The starting design was an antibody Fv set against a largely helical patch of a bAvd-like domain-containing protein from Oceanospirillales.

Target sequence: MGGSQFILRQKLEDFSFYFFPIIDRFPTREKWALCSQIKNCVYRLMRRCIQVEKSRDKRRFAFEMDVDMELLRYLIRLAHKSRYLNSKRLQTVSQKVGELGRILGGMLRSFGVQP

Starting Fv: VH: QVQLPESGPRLVKPSETLSLTCSVSGESISALFTFWTWIRQHPGKGLEWIGNINSNGQTYYSPSLKTRLTISIDTSKNQFYLRLNSATAADTAVYYCARYRSPVARILLGNAGMDVWGQGTTVTVSS VL: DIVMTQSPLSLPVTPGEPASISCRSSQSLVESNGKSDLDWYLQKPGQSPQLLIYLVSNRASGVPDRFSGSGSGTYFTLKISRVEAEDVGVYYCMQMVQDPMTFGQGTKVEIK

Predicted structure:
């Protein structure tokens, strides 16, 4: 079984299967703007999980994931403020992002980095 | 203060490639919630959308032009480009570039839509 | 393609009086969020187009409050409460609800 970066990558995949169909229904004008930014943020997080596994510079990549997690939360909040997500959907998405954040926090602590 | 000057050859021969550059000044071409647009206006006619590109290089093209059209972006030069292959006289028009702010940008920036336009450049396709 | 039809195509006006331009779409402009989505642009003589109204009714920065937009679904209106000489030009409605992005044919507003 892999380490926390393997678990986080699998949870990010599950999150994308849940969330990407939702954002694909956002207004057409967002397809190449907000929607693109959200998808790229999630893909970047996945790439960083692989980099953490394969690199000696694990702490740098883990810190970059923490930054991207904050960006993801921000983009989701903007989607809700724009009324693309109702409050029920926001709560579910936020709970799923919270789980990702807790796994990342554990990974940061294992590398000696406080979140 | 954001400006979008268009540049490129003003005369293009039939069957050759129409090539234009839009230079973005006063902000980063990588600005969030933004994509960059080419629009043209034939002599005495209205506005026709050509295509869009975002800072990640994702493009969307008018179906009528798609087979001849390439839009590209160079974020290091803060520029985006239009190439229209196999030009004909029907491609004679004023060409505009424009900044498009998606609706989510309204929350942060107060505007959405094509809020900044270039001055336009006339391209004539003739022998 | 969604066809955008403006009326009238030519609108002579007297300064100080109201003006109204309509825009009709061949298909609904309601997005998945339940809101209609349509822009208005003005092209003054010899100039590039400029944004007036976005998302049906929102004035762009710097646009005077004499301009207002309304409508939903397939029918939209731009109103000028008191026309000024500087308001002459060609007005275009535009949709980006469905690909490809399309403009109305334009309404030329000019002083009588």
């Amino acid at each position: 079984m892999g380490g926390s970066q393997f678990i986080l990558r699998q949870k990010l995949e599950d999150f994308s299967f849940y969330f990407f169909p939702i954002i694909d229904r956002f207004p057409t004008r967002e397809k190449w703007a907000l929607c693109s930014q959200i998808k790229n943020c999630v893909y970047r997080l996945m790439r960083r999980c692989i980099q953490v596994e394969k690199s000696r510079d694990k702490r740098r990549f883990a810190f970059e994931m923490d930054v991207d997690m904050e960006l993801l939360r921000y983009l989701i909040r903007l989607a809700h403020k724009s009324r693309y997500l109702n409050s029920k959907r926001l709560q579910t998405v936020s709970q799923k992002v919270g789980e990702l954040g807790r796994i990342l926090g554990g990974m940061l602590r294992s590398f000696g980095v406080q979140p | 203060q954001v400006q979008l000057p268009e540049s490129g050859p003003r005369l293009v021969k039939p069957s050759e490639t129409l090539s234009l550059t839009c230079s973005v000044s006063g902000e980063s071409i990588s600005a969030l919630f933004t994509f960059w647009t080419w629009i043209r206006q034939h002599p005495g006619k209205g506005l026709e959308w050509i295509g869009n590109i975002n800072s990640n290089g994702q493009t969307y093209y008018s179906p009528s032009l798609k087979t001849r059209l390439t839009i590209s972006i160079d974020t290091s030069k803060n520029q985006f480009y239009l190439r229209l292959n196999s030009a004909t006289a029907a491609d004679t028009a004023v060409y505009y570039c424009a900044r498009y702010r998606s609706p989510v940008a309204r929350i942060l920036l107060g505007n959405a839509g094509m809020d900044v336009w270039g001055q336009g450049t006339t391209v004539t396709v003739s022998s | 393609d969604i066809v955008m039809t403006q009326s009238p195509l030519s609108l002579p006006v007297t300064p100080g009086e109201p003006a109204s331009i309509s825009c009709r779409s061949s298909q609904s402009l309601v997005e998945s969020n339940g809101k209609s989505d349509l822009d208005w642009y003005l092209q003054k003589p010899g100039q590039s187009p400029q944004l007036l109204i976005y998302l049906v009714s929102n004035r762009a920065s710097g646009v005077p409050d004499r301009f207002s937009g309304s409508g939903s679904g397939t029918y939209f209106t731009l109103k000028i409460s008191r026309v000024e000489a500087e308001d002459v030009g060609v007005y275009y409605c535009m949709q980006m609800v469905q690909d490809p992005m399309t403009f109305g044919q334009g309404t030329k507003v000019e002083i009588k």

Numbering is sequential along each chain, not an antibody scheme, and binder residues are marked VH or VL. Target R29 lay among VH Y100, VH P103 and VL M96, forming salt bridges with VL D37 and VL D39. Target W32 was met by VH F35 and the second VH loop, while VH F33 and VH V104 covered a hydrophobic patch around target L34 and L78. All structures and effects on binding came from a prediction model, not from measurement.

The first design carried VL M96F+D99L, and predicted affinity increased. VL F96 kept the methionine's contact with target R29 and also reached W32. VL L99 rested against target T28 and W32, where the aspartate had only grazed T28. Extra hydrophobic contact may have outweighed a hydrogen bond lost by VL E31, though neither substitution can be credited alone. This became the reference, the best design so far and the base for further changes.

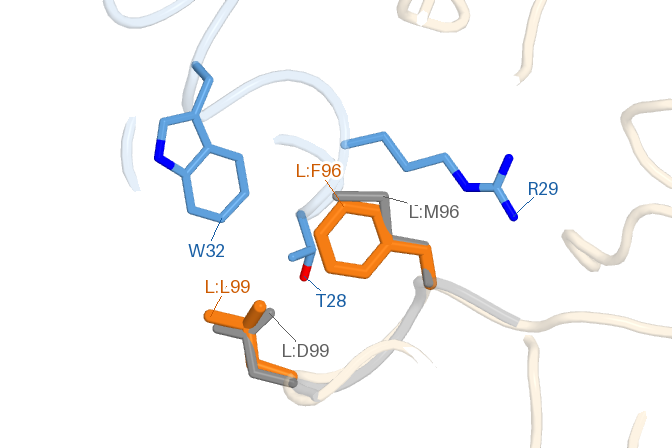
VL M96F+D99L beside target T28, R29 and W32, with old side chains in gray, new ones in orange and target residues in blue. The close-ups each come from a single predicted structure, whose polar contacts are dashed; some don't hold up in repeat predictions, and the text doesn't count them.

VL L99P left predicted affinity about the same. Proline held on to target T28 but gave up W32, suggesting that the leucine's contact with the tryptophan mattered little. The reference kept leucine.

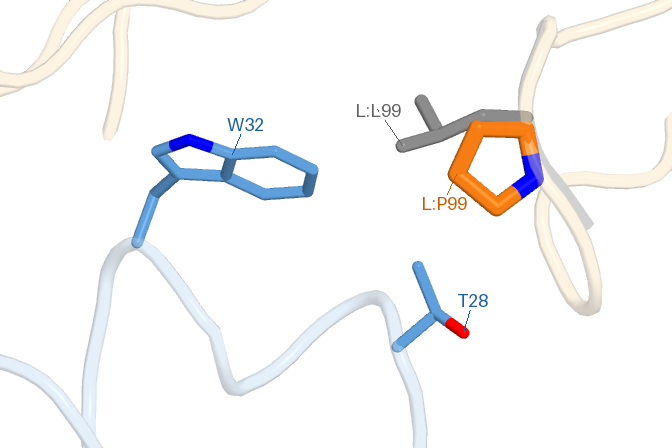
VL L99P with target T28 and W32.

With VH Y60D, the modelled interface improved. The tyrosine had simply leaned on target W32. Aspartate still touched that residue, but also hydrogen-bonded to it and formed a salt bridge with target K31. A carboxylate suits a lysine next to an indole NH, which probably explains the gain even though VH F35, VL F96 and VL L99 all lost contact with W32. This design became the reference.

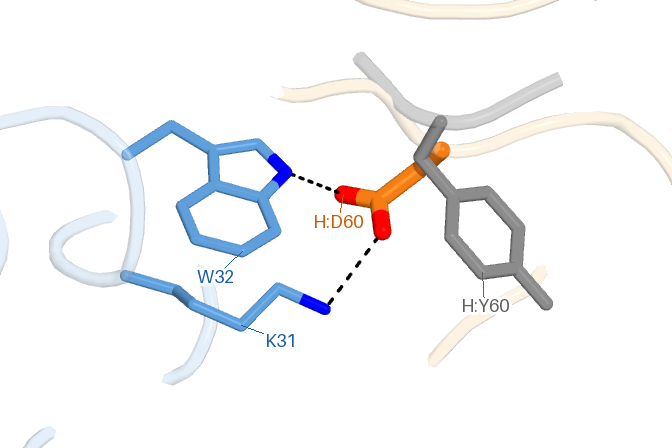
VH Y60D with target K31 and W32.

VH Q58W made predicted affinity fall. Glutamine had touched target W32 and hydrogen-bonded to S36. Tryptophan spread across target W32, S36 and N40 without that bond, so the wider coverage apparently did not repay the lost polar contact. Glutamine stayed.

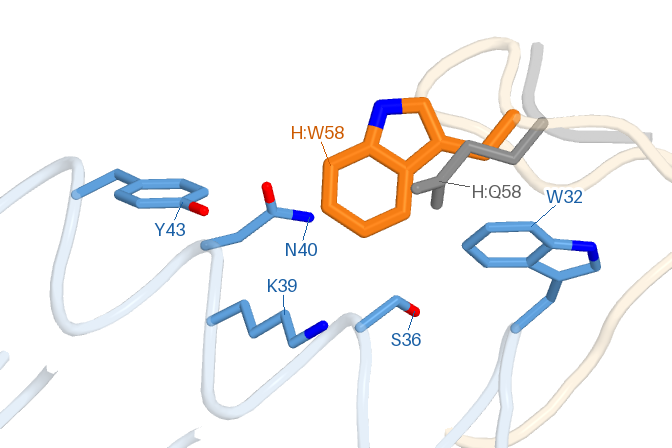
VH Q58W with target W32, S36 and N40.

For VH V104Y with VL E31T, predicted affinity decreased sharply. VL T31 touched target P27 as the glutamate had. VH Y104 retained the backbone hydrogen bond to target E30 and the contacts with L34 and L78, but no longer packed against E30. Meanwhile VH F33 lost target L78, and VH N54 lost its bond to the W32 backbone. A bulky ring may have crowded a site that fitted valine, although the substitutions were not separated. Both were dropped.

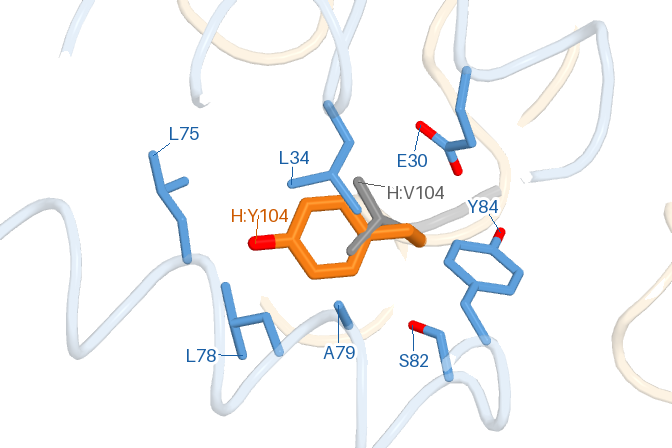
VH V104Y with target E30, L34 and L78.

The next design combined VH P103V with VL L99F, and the modelled interface deteriorated markedly. VH V103 stayed on target R29 but traded proline's packing against E30 for a backbone hydrogen bond. VL F99 pressed on target T28 and K31, which leucine had only brushed, and VH I107 slipped off target L78. These contacts do not readily explain so large a drop. The reference was unchanged.

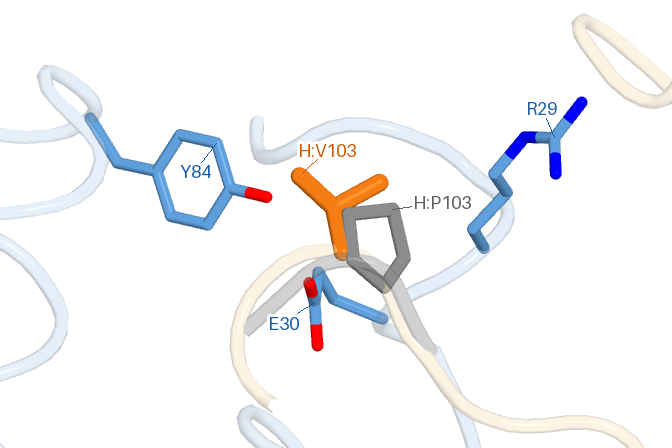
VH P103V with target R29, E30 and Y84.

After VH D60M, predicted affinity fell. Methionine lay against target K31 and W32 but made neither the salt bridge nor the side-chain hydrogen bond. That supports the idea that this position benefits from polar pairing more than from contact alone, and the aspartate was retained.

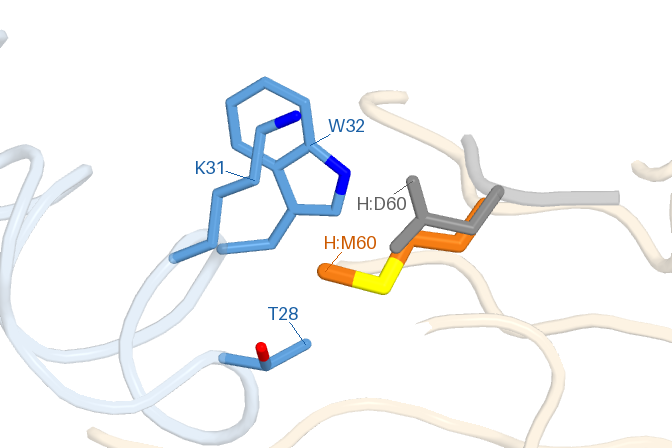
VH D60M with target T28, K31 and W32.

VH F33W+I107A decreased predicted affinity. VH W33 kept the phenylalanine's contacts with target L34, L75 and L78 and added Q37, which VH L32 lost. VH A107 had no lasting contact, whereas isoleucine had reached target L78, K81 and S82. The shortened side chain is a plausible cause, but the larger ring may have contributed. Neither was carried forward.

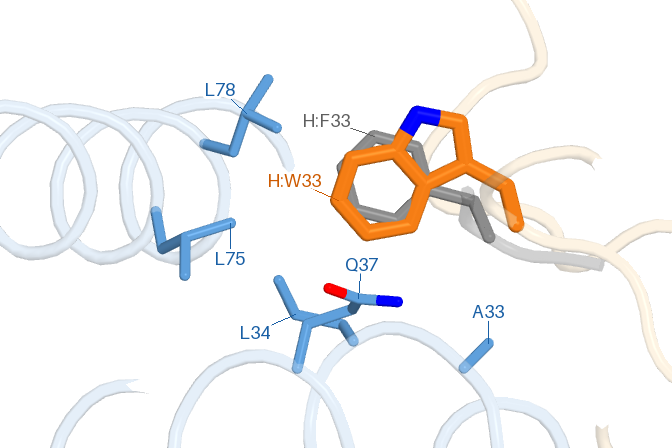
VH F33W with target L34, Q37, L75 and L78.

With VH P103G, predicted affinity held roughly steady. Glycine gave up packing against target R29 and E30 and made a backbone hydrogen bond to E30, while VL L55 picked up R29 and VH V104 reached target Y84. The gains and losses may have balanced. Proline remained in the reference, though it seemed not to be essential.

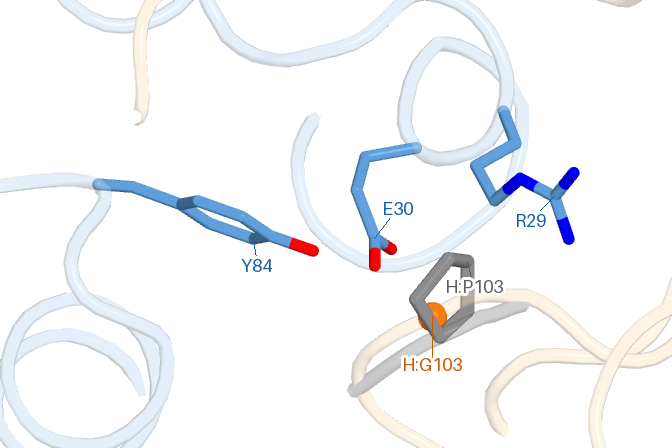
VH P103G with target R29, E30 and Y84.

Pairing VH L108Y with VL V97N made little difference to predicted affinity. VH Y108 kept the leucine's contact with target Y74, hydrogen-bonded to it and reached L78, but VH I107 lost L78 and K81, perhaps cancelling the benefit. VL N97 bonded to target T28 through the backbone, just as valine had. The pair was not adopted.

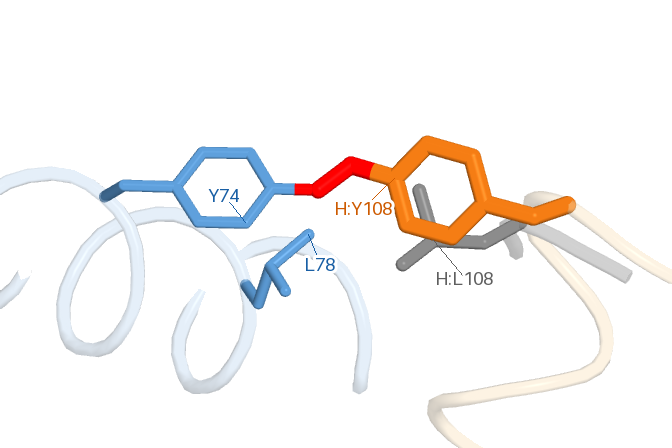
VH L108Y with target Y74 and L78.

VH N56F came with VL N33S, and predicted affinity rose. VH F56 exchanged a hydrogen bond to target S36 for packing along S36, Q37 and N40, a helix face on which a flat ring can lie. VL S33 kept target Y84 but let go of R83, and VL K35 no longer sat close to that arginine. Broader packing, less repulsion between positive charges, or both could account for the gain. This became the reference.

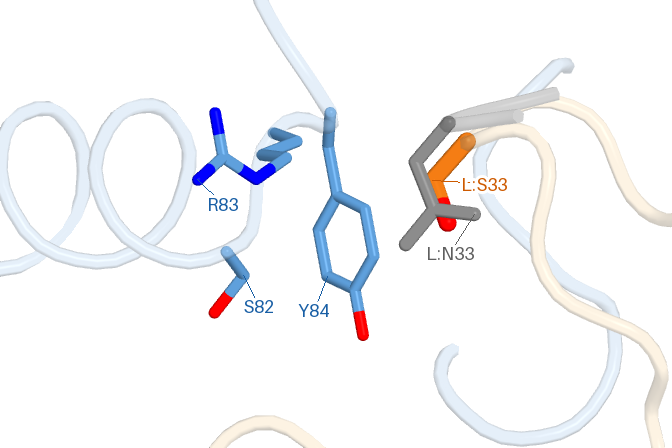
VL N33S with target S82, R83 and Y84.

When VH P103V was combined with VL D37H, the modelled interface deteriorated. VH V103 again stayed on target R29 and added a backbone bond to E30. VL H37 touched and hydrogen-bonded to R29 but lacked the aspartate's salt bridge. VL E31 formed one instead, while VL K35 came close to target R83 again. Poorer charge pairing is a reasonable guess, but both designs containing VH V103 did worse, so valine may share the blame. The reference stood.

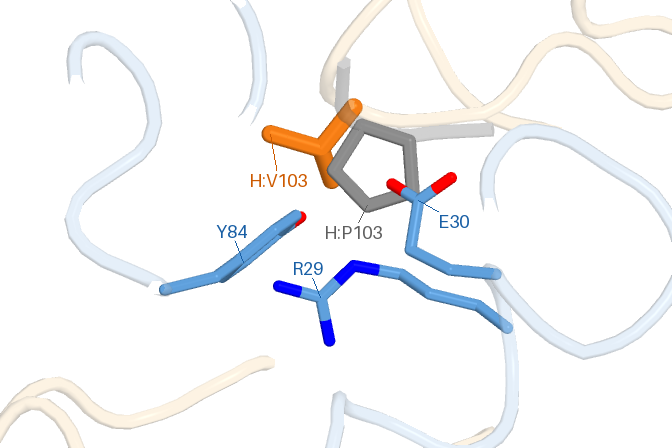
VH P103V beside target R29, E30 and Y84.

Predicted affinity decreased with VH D60H plus VL F96M. VH H60 touched target W32 but lost the hydrogen bond to it and the salt bridge to K31. The restored VL M96 kept target T28 and R29 and added W32. Given the earlier result for VH D60M, losing the aspartate is the likelier cause. Neither substitution was kept.

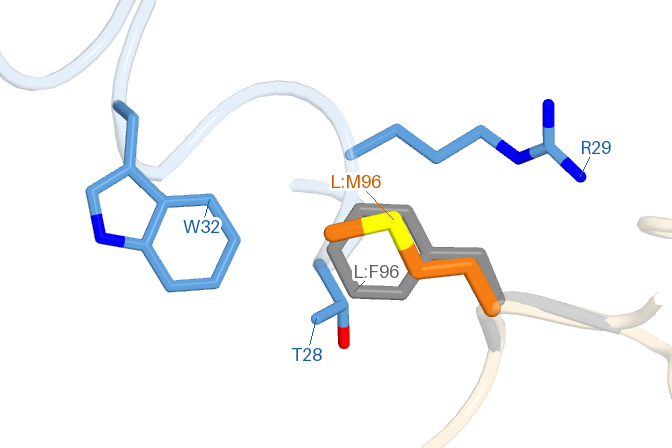
VL F96M with target T28, R29 and W32.

VH T59Y left predicted affinity essentially unchanged. Threonine had made a backbone hydrogen bond to target W32, whereas tyrosine only skimmed that residue, so the bond probably contributed little. Threonine stayed.

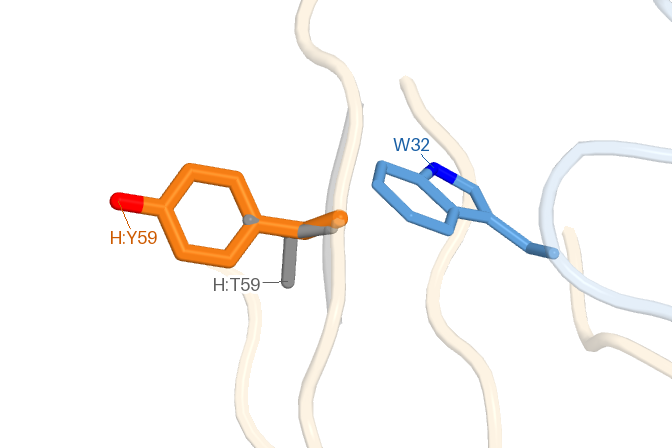
VH T59Y with target W32.

The best design overall carried VH N56F+Y60D and VL N33S+M96F+D99L. Its predicted affinity was far above that of the start, and its interface was modelled with confidence.

Final Fv: VH: QVQLPESGPRLVKPSETLSLTCSVSGESISALFTFWTWIRQHPGKGLEWIGNINSFGQTDYSPSLKTRLTISIDTSKNQFYLRLNSATAADTAVYYCARYRSPVARILLGNAGMDVWGQGTTVTVSS VL: DIVMTQSPLSLPVTPGEPASISCRSSQSLVESSGKSDLDWYLQKPGQSPQLLIYLVSNRASGVPDRFSGSGSGTYFTLKISRVEAEDVGVYYCMQFVQLPMTFGQGTKVEIK

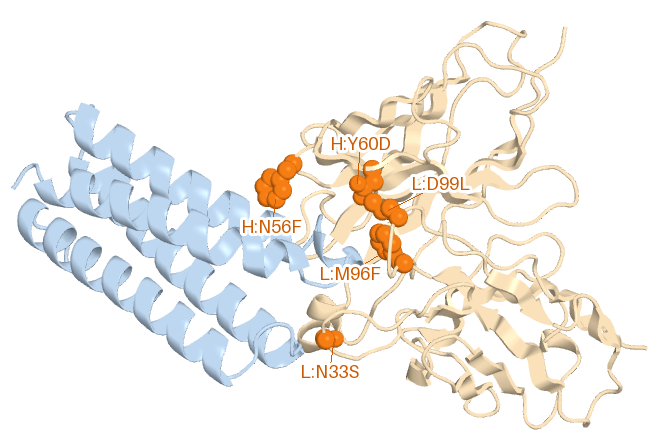
The whole final complex, with the target in pale blue, the binder in pale orange and side chains that differ from the start as orange spheres.

For this target, the predictions most clearly favored aspartate at VH 60, paired with target K31 and W32, over tyrosine or methionine and probably histidine. They also preferred glutamine to tryptophan at VH 58, where it bonded to target S36. Phenylalanine at VH 56 with serine at VL 33 helped, as did phenylalanine at VL 96 with leucine at VL 99, though each gain was shown only for the pair. The best model held target R29 with acidic VL D37 and VL D39 and aromatic VH Y100, and covered the L34, L75 and L78 patch with hydrophobic VH F33, VH V104 and VH I107.

On the less certain evidence of paired substitutions, the predictions argued against a large ring at VH 104, a shortened side chain at VH 107, valine at VH 103 and loss of the charge at VL 37. Extra bulk alone was no reliable route to higher predicted affinity, so a larger side chain should be weighed against the contacts it displaces.